Mutating a nanobody against Regulator of ribonuclease activity B

The target was bacterial Regulator of ribonuclease activity B: MSLDMQEWRAETTAIVNELLADGSNPDLEYDIEHHFACQDFDQLEKAAVDLFKAGFEVTDAEEMELDDGAPIFCFDATIERKLDIETIVADIEKMLPILKKYGVDYDGWGTYFQE

The starting nanobody, numbered sequentially along its chain, was: EVQLVESGGGVVQPGGSLRLSCAASGFTFSRYPMYWYRQAAGIERELIASITQSGIRRYADSVKGRFTISRDNSENTMYLQMNSLRAEDTGLYYCVKPGAGQSRWEVDEAIAHWGQGTLVTVSS

All structures and effects on binding described here were predicted by computer, and none was measured in a laboratory.

1. Two CDR3 mutations, arginine 104 to lysine and isoleucine 111 to arginine, came out ahead in the prediction. Arg104 had reached the target's Cys74 and paired with its Asp76. Lys104 stayed against target His35 but paired with Asp107 and hydrogen-bonded to its backbone, a site that may suit the compact amine. Arg111 lay against target Phe113, as isoleucine had. Neither mutation could be credited alone, and both entered the working design.

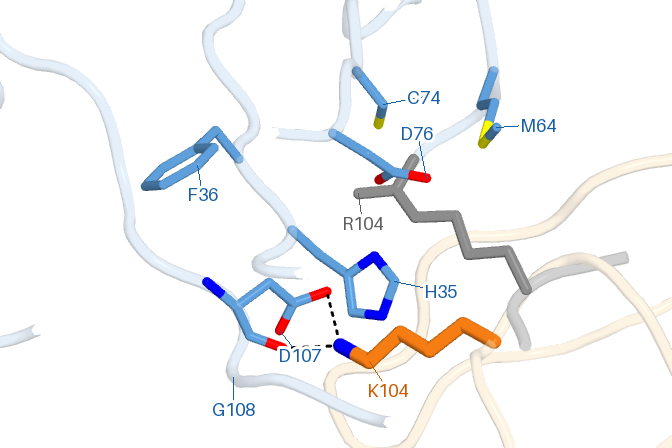
Arginine 104 to lysine near target His35, Asp76 and Asp107, with the old side chain gray, the new one orange and target residues blue. Dashes in these pictures mark polar contacts in a single prediction; the discussion ignores those that don't recur across predictions.

2. Glycine 101 to aspartate with lysine 104 to asparagine, both in CDR3, underperformed the working design in silico. The short, neutral Asn104 lost the salt bridge to target Asp107 and only grazed its surroundings. Asp101 touched target Tyr112 but gave up glycine's backbone hydrogen bond to target Thr111, and binder Ser103 lost its own bond there. The loop seemed less well seated, and the pair was dropped.

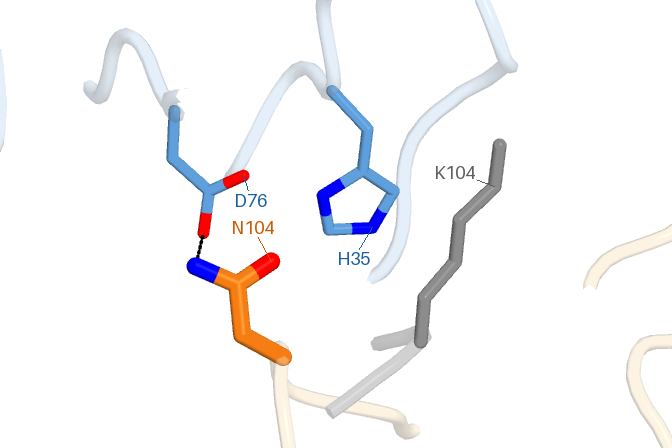
Lysine 104 to asparagine beside target His35 and Asp76, with the old binder laid onto the new pose.

3. Glutamine 102 to glutamate, alone in CDR3, left the prediction about level. Gln102 had hardly met the target, whereas Glu102 made a backbone hydrogen bond to its Thr111 and rested on its Tyr112. However, binder Ser103 lost its backbone bond to the former and binder Glu106 let go of the latter. This looked like an even trade, and the mutant was not kept.

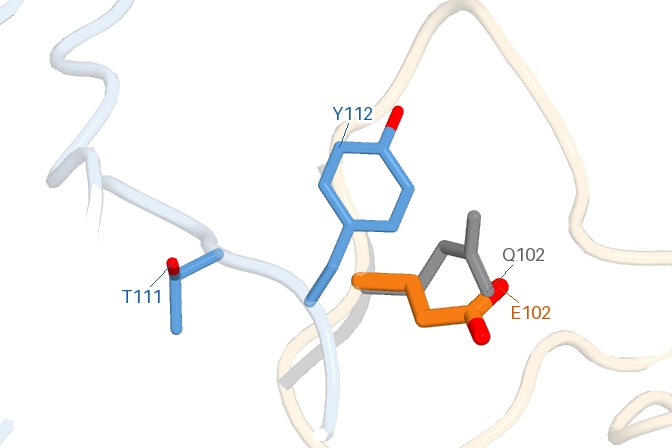
Glutamine 102 to glutamate beside target Thr111 and Tyr112.

4. Arginine 57 to aspartate in CDR2, with lysine 104 to serine in CDR3, roughly tied with the working design. Asp57 kept the backbone pairing with target Glu65 but put a negative charge near target Asp67. Ser104 exchanged the salt bridge to target Asp107 for a hydrogen bond to target Tyr112. New hydrogen bonds from binder Thr52 and Ser103 to the target's Asp107 and His35, respectively, may have compensated. The working design stayed as it was.

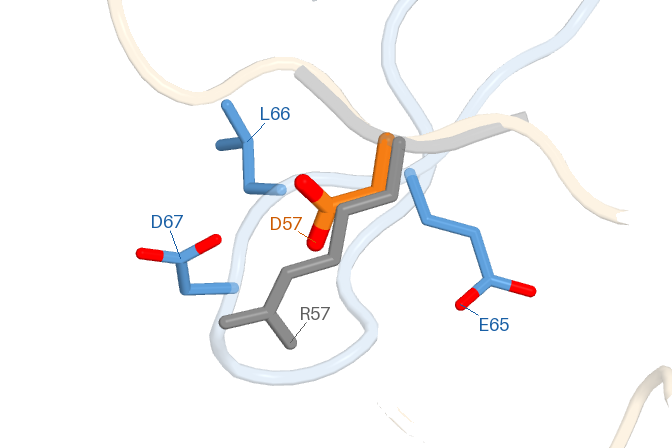
Arginine 57 to aspartate beside target Glu65, Leu66 and Asp67.

5. Isoleucine 56 to asparagine in CDR2, together with serine 103 to asparagine in CDR3, was expected to hurt. Ile56 had covered the target's hydrophobic Met64, Ile72 and Cys74, and polar asparagine reached only the first two. Asn103 swapped serine's bonds to target Glu33 and Thr111 for bonds to His35 and Asp107, while binder Lys104 lost its salt bridge. Either poorer hydrophobic cover or a shifted loop could have been responsible.

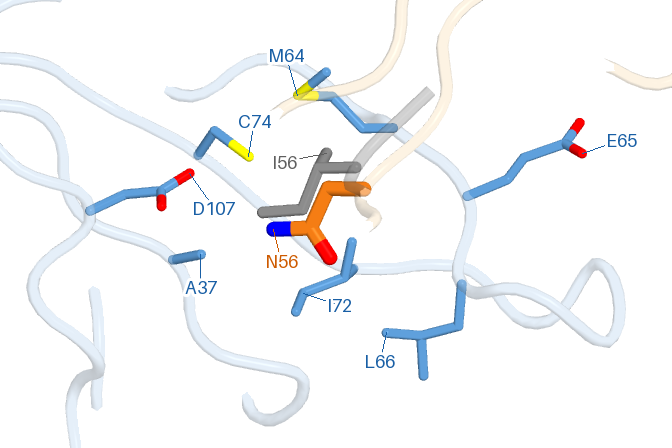
Isoleucine 56 to asparagine near target Met64, Ile72 and Cys74.

6. The mutant carrying arginine 57 to histidine in CDR2 and arginine 111 to leucine in CDR3 came out behind in the prediction. His57 still bonded to target Glu65 and Asp67, and Leu111 still met target Phe113, so the local contacts explained little. Removing positive charges near an acidic surface may have mattered, as may the lost backbone bond between binder Ser103 and target Thr111.

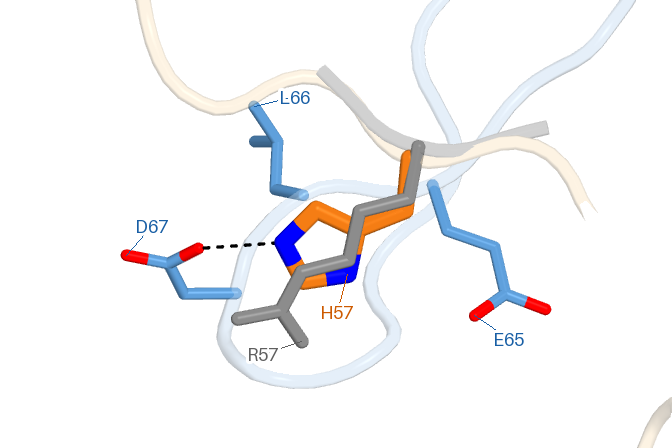
Arginine 57 to histidine beside target Glu65, Leu66 and Asp67.

7. With arginine 31 to methionine in CDR1 and lysine 104 to histidine in CDR3, the nanobody underperformed in silico. Position 31 only brushed the target helix around Glu11, before and after. His104 remained against target His35 and Asp107 but made no salt bridge, as expected of a mostly uncharged side chain. Lost charge at either position was a plausible cause.

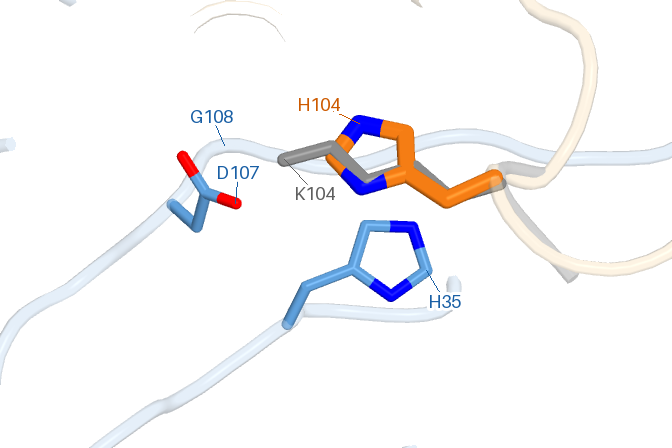
Lysine 104 to histidine beside target His35, Asp107 and Gly108.

8. Tyrosine 32 to lysine in CDR1, plus arginine 58 to asparagine in CDR2, fell behind the working design in the prediction. Lys32 turned a hydrogen bond with target Glu18 into a salt bridge. Asn58 still touched target Met64 but lost arginine's salt bridge to target Glu62. The new ion pair apparently did not repay the loss of the old one, of the aromatic ring, or of both.

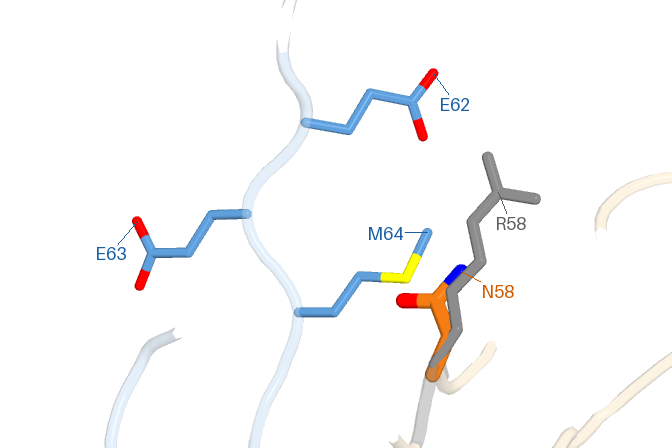
Arginine 58 to asparagine beside target Glu62, Glu63 and Met64.

9. Serine 103 to glycine and tryptophan 105 to phenylalanine, both in CDR3, made little predicted difference. Gly103 lost serine's bonds to target Glu33 and Thr111, although binder Gln102 took over the backbone pairing with the latter. Phe105 kept an aromatic ring on target Met64 without tryptophan's hydrogen bond to target Asp76. Smaller side chains seemed tolerable here, but they were not carried forward.

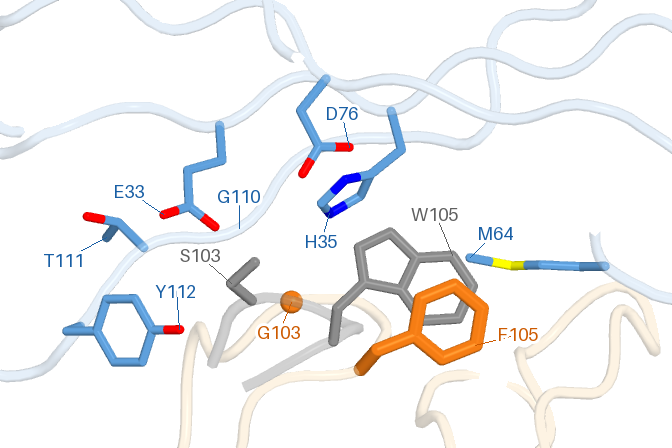
Serine 103 to glycine and tryptophan 105 to phenylalanine near target Glu33, Met64, Asp76 and Thr111.

10. The single CDR3 mutation glutamate 106 to arginine was expected to help. Glu106 had hydrogen-bonded to target Tyr112. Arg106 still lay against that ring and added a salt bridge to target Glu33, while binder Ser103 settled against the target's Glu33 and Gly110. Reversing the charge probably suited this acidic neighborhood, and Arg106 joined the working design.

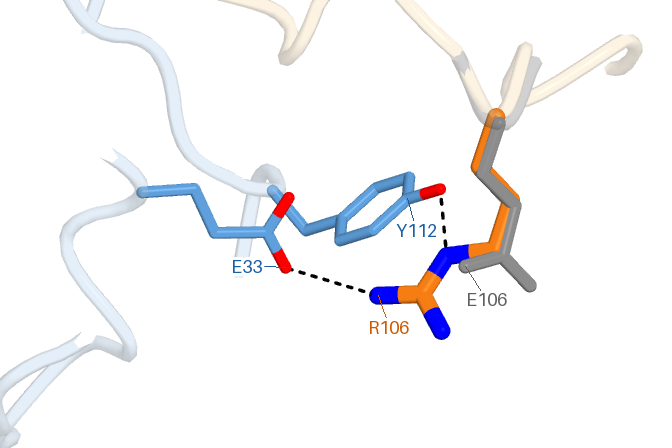
Glutamate 106 to arginine beside target Glu33 and Tyr112.

11. Alanine 100 to asparagine with glutamine 102 to glutamate, both in CDR3, outperformed the working design in silico. Asn100 kept alanine's contact with Glu18 on the target helix and added a hydrogen bond to nearby Asp22, which a methyl group cannot offer. Position 102 rested on target Tyr112 either way. The neutral result of mutant 3 pointed toward Asn100 as the cause, but that test had a different background. Both mutations were kept.

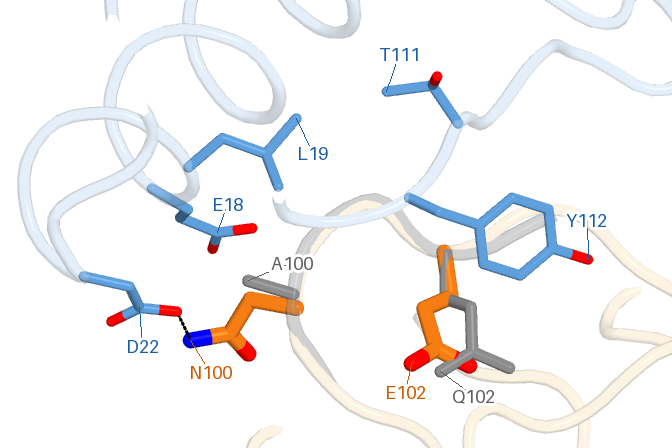
Alanine 100 to asparagine and glutamine 102 to glutamate near target Glu18, Asp22 and Tyr112.

12. Arginine 57 to methionine in CDR2 and serine 103 to histidine in CDR3 came out behind in the prediction. Met57 preserved the backbone pairing with target Glu65 but lost the salt bridge that arginine by then made with it. His103 left serine's place by target Glu33 and Thr111 and leaned toward target Ile15, and binder Asn100 lost its hold on the helix. The ring may have been too bulky, though the lost charge could also have contributed.

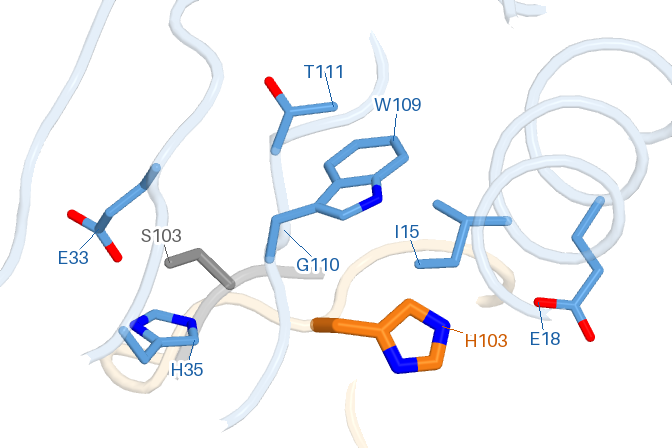
Serine 103 to histidine near target Ile15, Glu33, His35 and Thr111.

13. Asparagine 100 to proline, combined with lysine 104 to arginine in the same CDR3 loop, was expected to hurt badly. Pro100 touched target Glu18 and Asp22 but could not donate a hydrogen bond. Arg104 formed salt bridges to both Asp76 and Asp107 of the target, yet binder Glu102 and Ser103 lost contacts. A rigid proline and a larger cation may together have distorted the loop, outweighing the extra salt bridge.

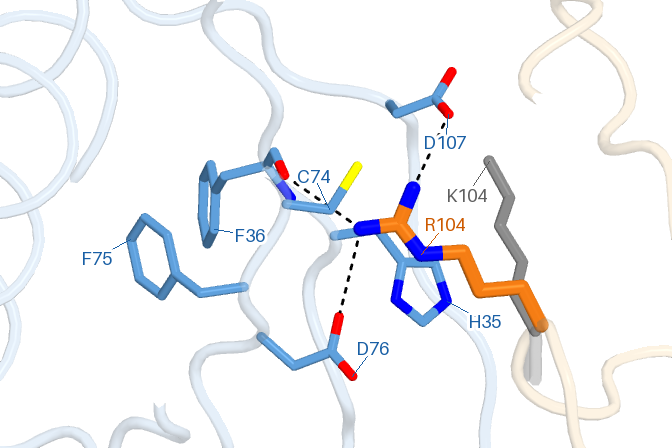
Lysine 104 to arginine near target His35, Cys74, Asp76 and Asp107.

14. Asparagine 100 to proline, this time with glutamate 102 to serine, underperformed in silico. The hydrogen bond to target Asp22 disappeared again, and the small Ser102 no longer lay on target Tyr112. A new salt bridge from binder Arg111 to target Asp22 did not rescue the mutant. The setback was smaller than in mutant 13, which suggested that Arg104 had added to the damage there, although proline was never tested alone.

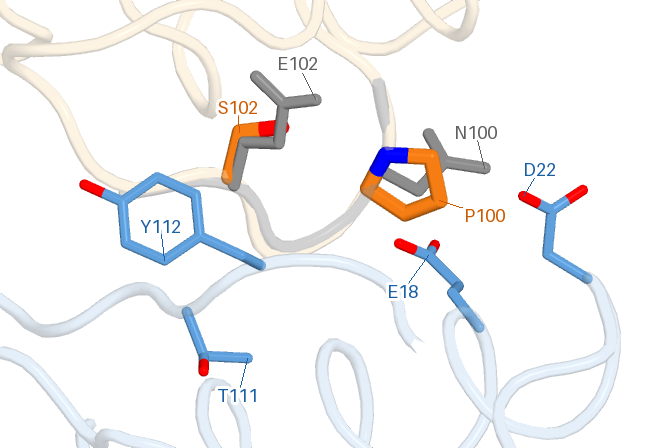
Asparagine 100 to proline and glutamate 102 to serine near target Glu18, Asp22, Thr111 and Tyr112.

15. Threonine 52 to asparagine in CDR2, with glutamate 102 to glutamine in CDR3, finished behind in the prediction. Asn52 gained a hydrogen bond to target Asp107, which threonine had only skimmed, and Gln102 stayed on target Tyr112. Those contacts did not explain the result. The cost may have been indirect, since binder Ser103 and Arg106 lost hydrogen bonds to the target's His35 and Tyr112, respectively.

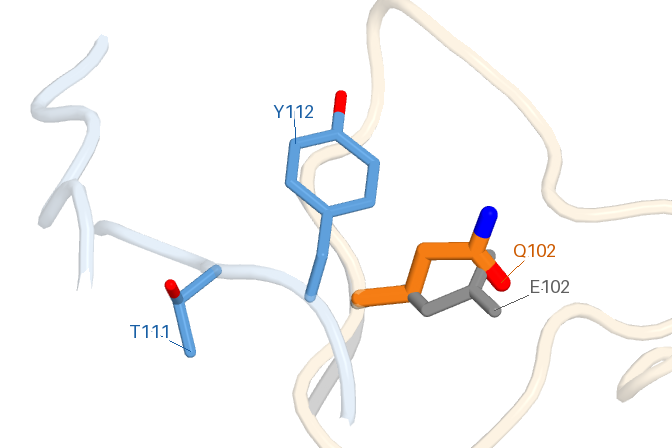
Glutamate 102 to glutamine beside target Thr111 and Tyr112.

16. Serine 103 to phenylalanine, alone in CDR3, underperformed by a wide margin in silico. Serine had hydrogen-bonded to the target's Glu33, His35 and Thr111. The large ring lay instead against target Ile15, Trp109 and Gly110, and of those bonds only a backbone link to His35 was present. Binder Lys104 also came off target His35. The new hydrophobic contact apparently came at the price of displacing the loop.

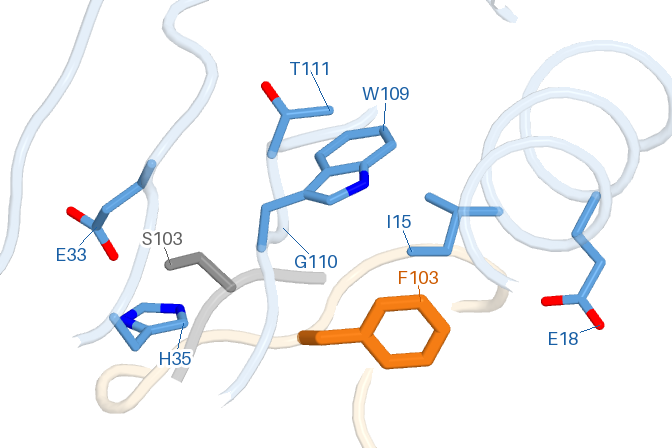
Serine 103 to phenylalanine near target Ile15, Glu33, His35, Trp109 and Gly110.

The best design overall was mutant 11, which came out far ahead of the starting nanobody and had a confidently predicted interface. It carried alanine 100 to asparagine, glutamine 102 to glutamate, arginine 104 to lysine, glutamate 106 to arginine and isoleucine 111 to arginine, all in CDR3.

Its sequence was: EVQLVESGGGVVQPGGSLRLSCAASGFTFSRYPMYWYRQAAGIERELIASITQSGIRRYADSVKGRFTISRDNSENTMYLQMNSLRAEDTGLYYCVKPGNGESKWRVDEARAHWGQGTLVTVSS

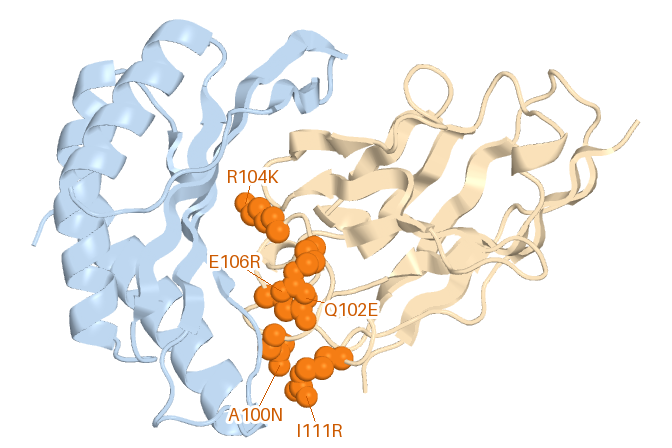
The whole final complex, with the target pale blue, the binder pale orange and side chains that differ from the start as orange spheres.

Against this acidic target, the predictions favored well-placed positive charge on a closely fitted CDR3. Arginine in place of glutamate at binder position 106 was the one gain isolated by a single mutation, though in the final model it held target Tyr112 without the Glu33 salt bridge. Lysine at 104, facing target His35 and Asp107, was preferred, with serine tying in one combination. Position 103 called for a small side chain, and position 100 appeared to benefit from a hydrogen-bond donor for target Asp22. Binder Gly101 paired with the backbone of target Thr111, while binder Glu102 and Arg111 rested on the target's Tyr112 and Phe113.

The favored design also kept hydrophobic Ile56 and an aromatic residue at 105 over the patch around target Met64, with binder Arg57 and Arg58 meeting the target's Glu65 and Glu62, and binder Arg31 meeting its Glu11 and Glu18. The clearest thing to avoid was bulk at position 103. Paired mutations also argued, less directly, against proline at 100, a return to arginine at 104, a polar residue at 56 and, in most cases, removing positive charge from the interface. New contacts were seldom predicted to pay off when neighboring CDR3 residues lost theirs.